# Binder mutations against the PhiH1 repressor-like protein

Target, PhiH1 repressor-like protein: MRKPGDWMQNPTDERILEVLNTGLELGPSTIARNIDRHRTGVSRRLSVLTDYGLAKQVDDGYYAITDLGEQYLEGELDASELDESANGH

Starting minibinder: MEEFLKEILKKLEKDPEFKKLVEEYVKEGGSEEKLEKIINSKKAEELLKELAEEKGLSKKQYKNLKDKFAFFLEDELDKLVKSQ

The predicted pose of the binder on its target:
Amino acid sequence: MRKPGDWMQNPTDERILEVLNTGLELGPSTIARNIDRHRTGVSRRLSVLTDYGLAKQVDDGYYAITDLGEQYLEGELDASELDESANGH
Amino acid sequence: MEEFLKEILKKLEKDPEFKKLVEEYVKEGGSEEKLEKIINSKKAEELLKELAEEKGLSKKQYKNLKDKFAFFLEDELDKLVKSQ
């Protein structure tokens, strides 16, 4: 069972991570289309997910899931214990 | 928390700028530009800050509240778009 933090905006954050968990490196517009959201909201959440270490930016405007992000989706990580200063970029 | 966001929306619906932006949002079939203008408007900021003070929210919690309101508002406005 997943253990979200109060800093998360679910279901949006989980949907973003699930799309990235396909293993692809994706931009905000492609992610937004696939979760039926406006791009700007998704872009803000990608930044937050990256600050907390669940996602990472890869080059110019592309994002991928991290090992921590995968652990969250599998219920192996308590996201309430994360700190945005823990971003290991 | 949805009940408090609904109350904010009811108050915001009385604002002339909000009404104008909603009309434009619907006309455009959904507009991220108009949504961003609404959530960053003076009236929306006032109402969100009042709620944050009432709940004793930290700065981090306030930013989270704004994002929550933005997604709530997007869902409500898209219902209007679909009803056209």

All structures and binding effects here were computed, not measured.

## Mutant 1

With isoleucine 39 to leucine and phenylalanine 71 to arginine, the complex was predicted to be far looser than with the starting baseline. No reliable pose emerged. Binder Ile39 had made no steady contact, but Phe71, on helix 5, had rested against target Thr12, Arg37, Gly41 and Arg45. A positive charge among those arginines was the likelier culprit, though neither mutation was tested alone.

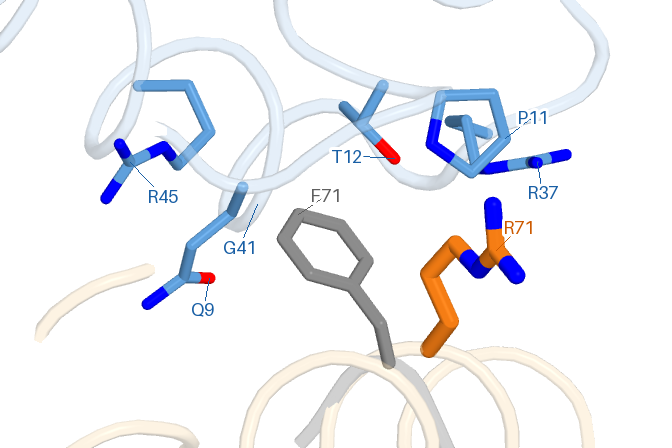
Phenylalanine 71 to arginine near target Arg37, Gly41 and Arg45, with the old side chain gray, the new one orange and target residues blue. These views use one predicted model apiece and draw its polar contacts as dashes; the text goes by what most predictions agree on, which may be fewer bonds.

## Mutant 2

As I read the prediction, lysine 68 to serine was a large loss for binding. Binder Lys68, on helix 5, had only grazed target Gln9, so its contacts did not explain why the mutant could not be placed reliably.

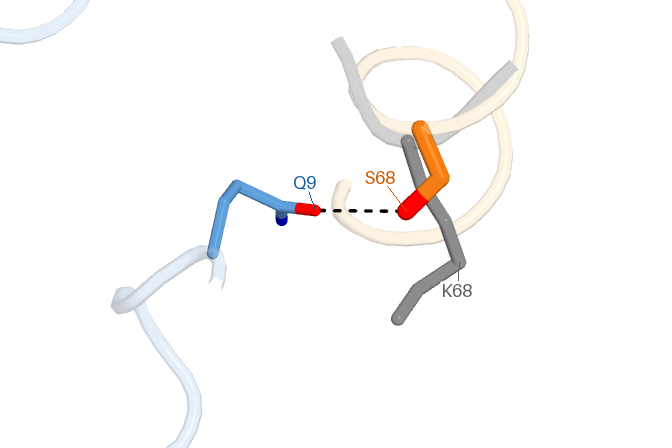
Lysine 68 to serine beside target Gln9.

## Mutant 3

Between the baseline and the leucine 35 to phenylalanine mutant, the better predicted binder was the mutant, which became the baseline. On binder helix 3, Leu35 had just brushed target His38, whereas Phe35 packed against it, plausibly helped by its broad ring. Binder Asn40 gained a hydrogen bond to target Arg44 and Phe71 reached target Gln9, while binder Glu36 lost its hold on target Thr40 and Arg44.

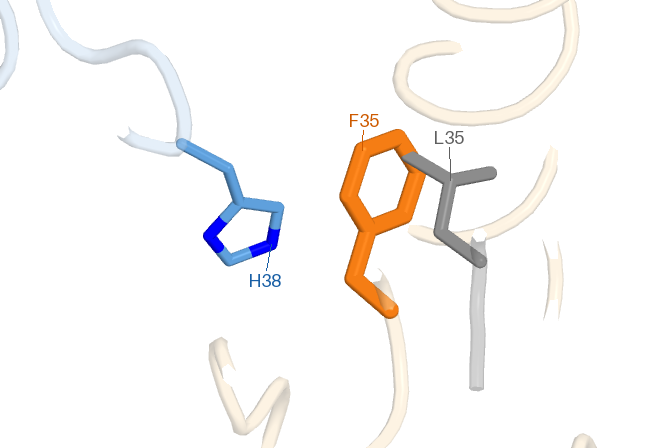
Leucine 35 to phenylalanine beside target His38.

## Mutant 4

The binder was altered by lysine 68 to leucine and phenylalanine 71 to proline. Its predicted grip loosened greatly, leaving no dependable pose. Proline removed the binder's most widely contacting ring and probably disrupted helix 5, although a share for Leu68, beside target Gln9, could not be excluded.

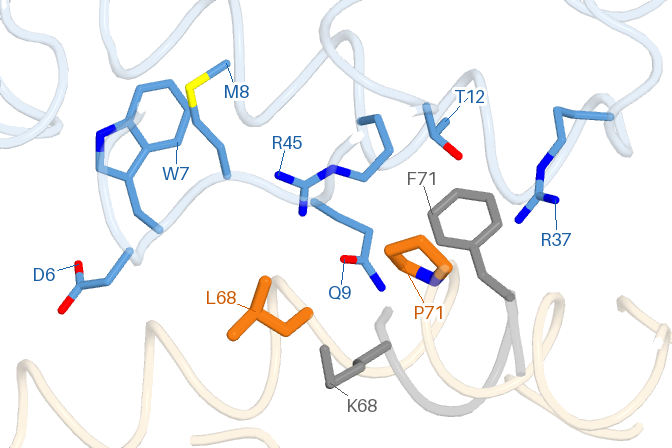
Lysine 68 to leucine and phenylalanine 71 to proline near target Gln9, Thr12, Arg37 and Arg45.

## Mutant 5

With lysine 68 to serine, now alongside Phe35, the complex was predicted to be tighter than the baseline's, and the mutation was kept. The short hydroxyl side chain hydrogen-bonded to target Gln9, which lysine had hardly reached. Only position 35 differed from mutant 2, suggesting that serine helped once Phe35 had steadied the pose.

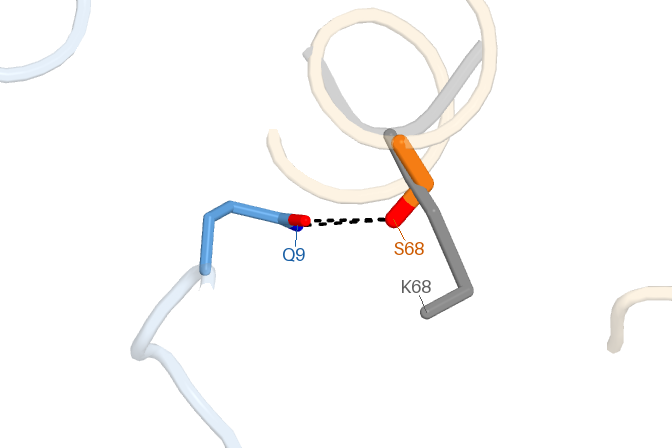
Lysine 68 to serine beside target Gln9.

## Mutant 6

I took phenylalanine 71 to aspartate with aspartate 75 to glutamate as a large predicted loss. No trustworthy pose remained. Binder Glu75 kept the charge that had paired with target Arg37, so the missing ring seemed the likelier cause, despite aspartate's charge complementing the nearby arginines.

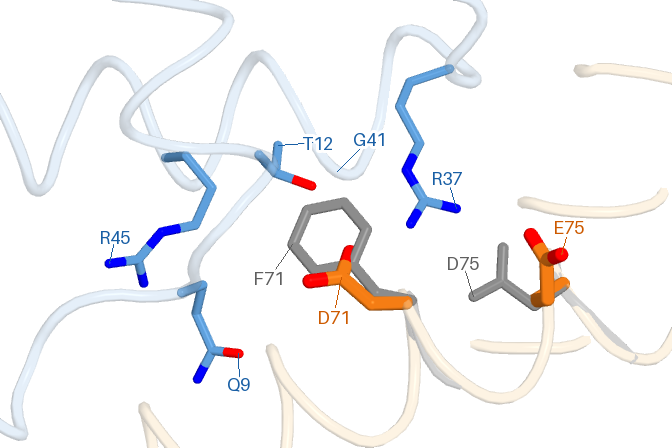
Phenylalanine 71 to aspartate and aspartate 75 to glutamate, laid onto the earlier pose near target Arg37, Gly41 and Arg45.

## Mutant 7

Of the baseline and the mutant carrying aspartate 67 to asparagine and phenylalanine 71 to aspartate, the baseline was by far the better predicted binder. The mutant's placement was uncertain. Binder Asp67, on helix 5, had formed salt bridges with target Arg44 and Arg45, which neutral asparagine could not do. The ring was gone too, so either loss might have sufficed.

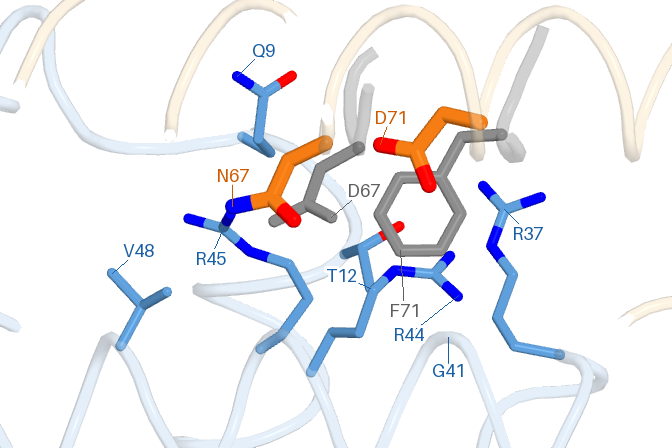
Aspartate 67 to asparagine and phenylalanine 71 to aspartate near target Arg37, Arg44 and Arg45.

## Mutant 8

The binder received tyrosine 25 to arginine, and its modelled grip weakened sharply. From binder helix 2, Tyr25 had both packed against and hydrogen-bonded to target His38. Arginine gave no reliable pose, perhaps because a flexible, positive side chain was a poor substitute beside this arginine-flanked histidine.

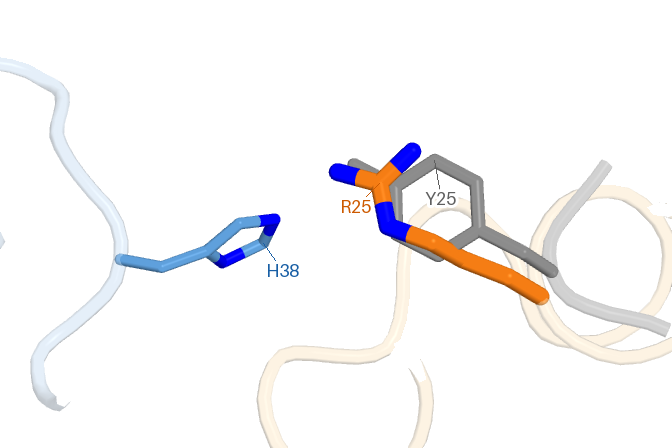
Tyrosine 25 to arginine, laid onto the earlier pose beside target His38.

## Mutant 9

With phenylalanine 35 to threonine, the complex was expected to be much looser than the baseline's. No convincing arrangement was found. The small, branched threonine presumably could not replace the binder ring's packing on target His38, and it also suits helices less well.

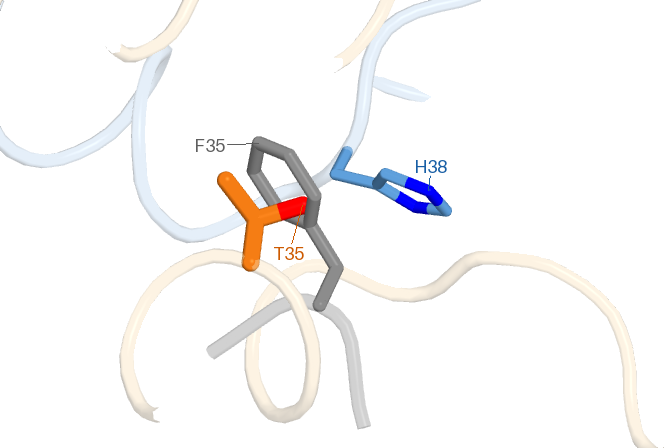
Phenylalanine 35 to threonine, laid onto the earlier pose beside target His38.

## Mutant 10

To my eye, aspartate 67 to lysine with glutamate 74 to aspartate was a heavy loss for predicted binding. The pose became unreliable. Binder Lys67 reversed the charge facing target Arg44 and Arg45. Asp74 shortened a helix 5 side chain that had salt-bridged target Arg37 and hydrogen-bonded to the His38 backbone. Repulsion and lost reach could both have contributed.

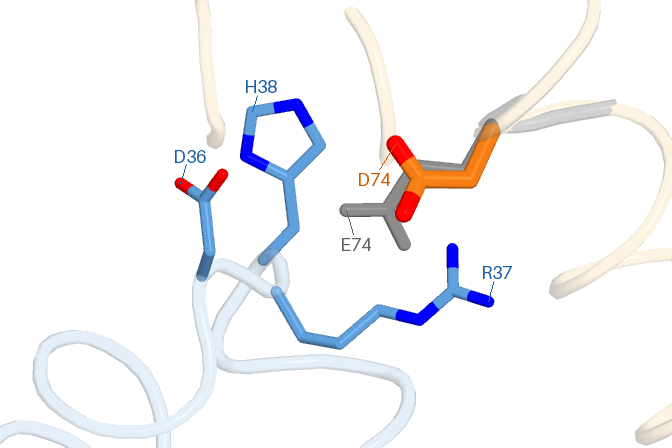
Glutamate 74 to aspartate, laid onto the earlier pose near target Asp36, Arg37 and His38.

## Mutant 11

Of the baseline and the mutant with glutamate 32 to tyrosine and glutamate 74 to arginine, the predictions strongly favored the baseline. The mutant had no credible pose. Binder Glu32, on helix 3, had hydrogen-bonded to target His38 and paired with Arg39. Tyrosine removed that charge, while binder Arg74 probably repelled target Arg37; their effects could not be separated.

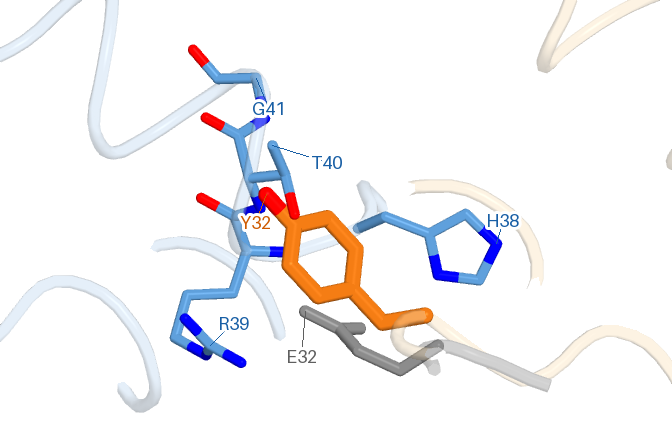
Glutamate 32 to tyrosine, laid onto the earlier pose near target His38, Arg39 and Thr40.

## Mutant 12

The binder was changed by tyrosine 25 to phenylalanine, and its predicted hold loosened greatly. The ring still packed on target His38, but the hydrogen bond was gone. Binder Glu32 also lost its salt bridge to target Arg39, while binder Lys63 gained one to target Asp51. Since only a hydroxyl had been removed, that group appeared important for positioning the binder.

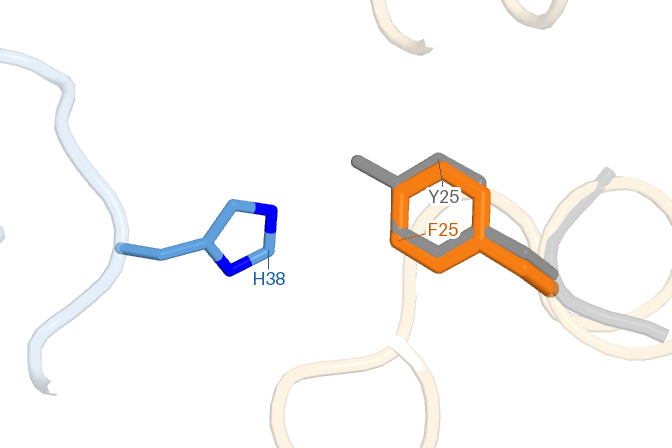
Tyrosine 25 to phenylalanine beside target His38.

## Mutant 13

With glutamate 74 to leucine and aspartate 75 to glutamine, the complex was modelled as far looser than the baseline's. Both binder acids had formed salt bridges with target Arg37. Their neutral replacements yielded no dependable pose, suggesting that this arginine needed an acidic partner.

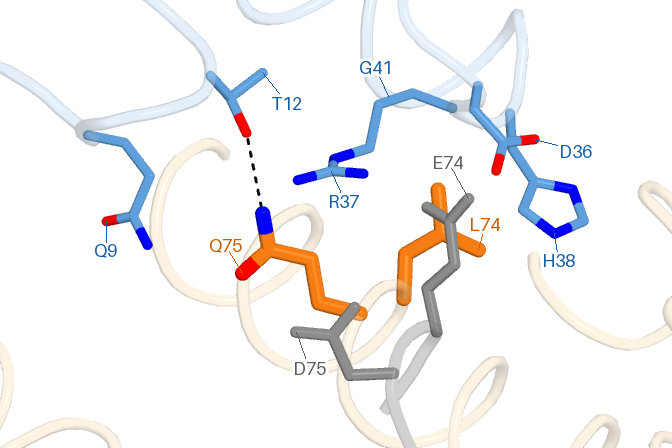
Glutamate 74 to leucine and aspartate 75 to glutamine near target Arg37 and His38.

## Mutant 14

I read alanine 70 to glycine as a predicted loss for binding. Binder Ala70, on helix 5, had lightly touched target Arg44; glycine made no steady contact. Binder Glu32 and Asn40 lost hydrogen bonds to the target's Arg39 backbone and Arg44, respectively, and binder Asp67 stopped packing on target Arg45. Glycine may have made the helix too flexible.

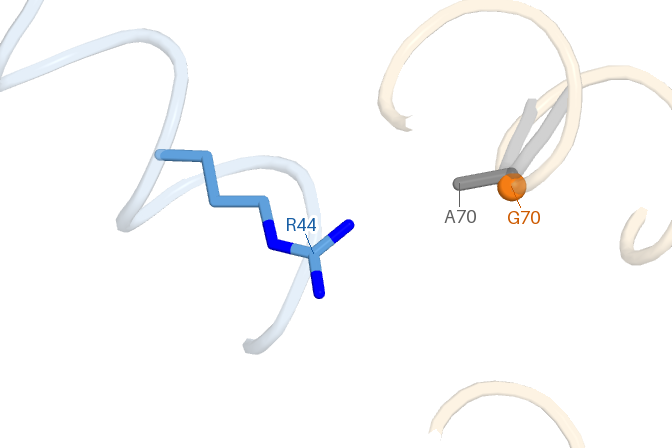
Alanine 70 to glycine beside target Arg44.

## Mutant 15

Between the baseline and the mutant with lysine 63 to aspartate and alanine 70 to threonine, the better predicted binder was the mutant, and both mutations were kept. Binder Lys63, on helix 5, had lacked a steady contact; Asp63 grazed target Arg44, and Thr70 grazed target Gly41. The hydrogen bonds lost in mutant 14 disappeared here too, so contacts explained little. A more suitable charge near Arg44 may have helped, but neither mutation was isolated.

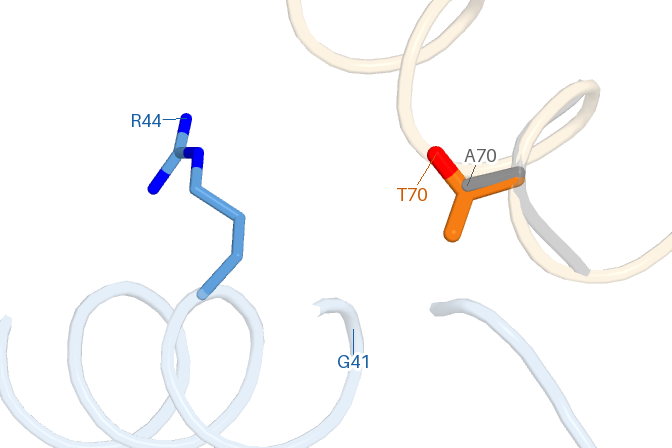
Alanine 70 to threonine near target Gly41 and Arg44.

## Mutant 16

The binder was altered by phenylalanine 35 to aspartate, and its predicted grip loosened. Asp35 still packed on target His38 and added hydrogen bonds to it and Thr40. Binder Glu74 and Asp78 gained hydrogen bonds to the target's Gly41 backbone and His38, respectively. However, binder Tyr25 lost His38 entirely, Asp67 stopped packing on target Arg45, and binder Lys66 approached the like-charged target Arg44. The new bonds apparently did not repay those costs.

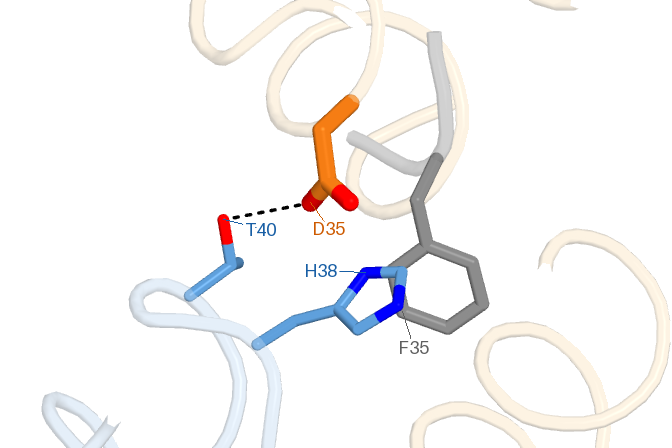
Phenylalanine 35 to aspartate near target His38 and Thr40.

## What the target favored

Mutant 15 was the best design, with a confidently modelled interface and far better predicted binding than the start. It carried Phe35, Asp63, Ser68 and Thr70.

Final sequence: MEEFLKEILKKLEKDPEFKKLVEEYVKEGGSEEKFEKIINSKKAEELLKELAEEKGLSKKQYDNLKDSFTFFLEDELDKLVKSQ

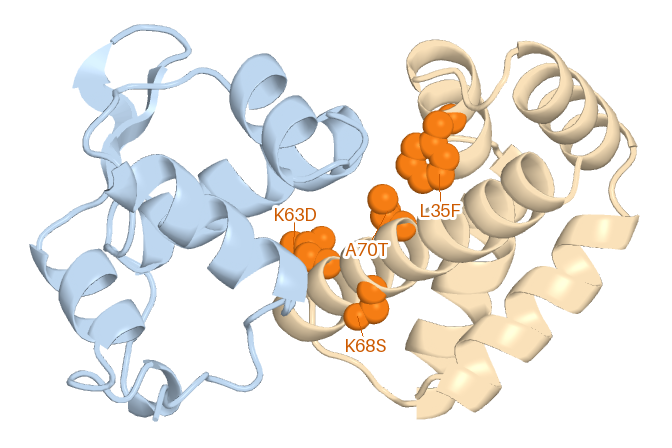
The final complex, with the target pale blue, the binder pale orange and side chains that differ from the start as orange spheres.

The predictions favored aromatic packing surrounded by acids. Binder Phe71 lay against target Gln9, Thr12, Arg37, Gly41 and Arg45. Binder Asp67 paired with target Arg44 and Arg45, and binder Glu74 and Asp75 with target Arg37. Every replacement at these positions fared badly, though always in double mutants.

Single mutations gave firmer evidence around the target's His38 loop, which favored tyrosine, hydroxyl included, at binder position 25 and phenylalanine at 35. Target Gln9 took hydrogen bonds from binder Asn64 and Ser68, with serine helping only alongside Phe35. Binder Glu32 packed on target Arg39, and binder Lys60, never varied, paired with target Glu84. Asp63 and Thr70 were supported only as a pair.

The predictions argued against positive or neutral replacements for the acids facing the target's arginines, proline or glycine in helix 5, and trading aromatic rings for small polar side chains, even ones that added hydrogen bonds.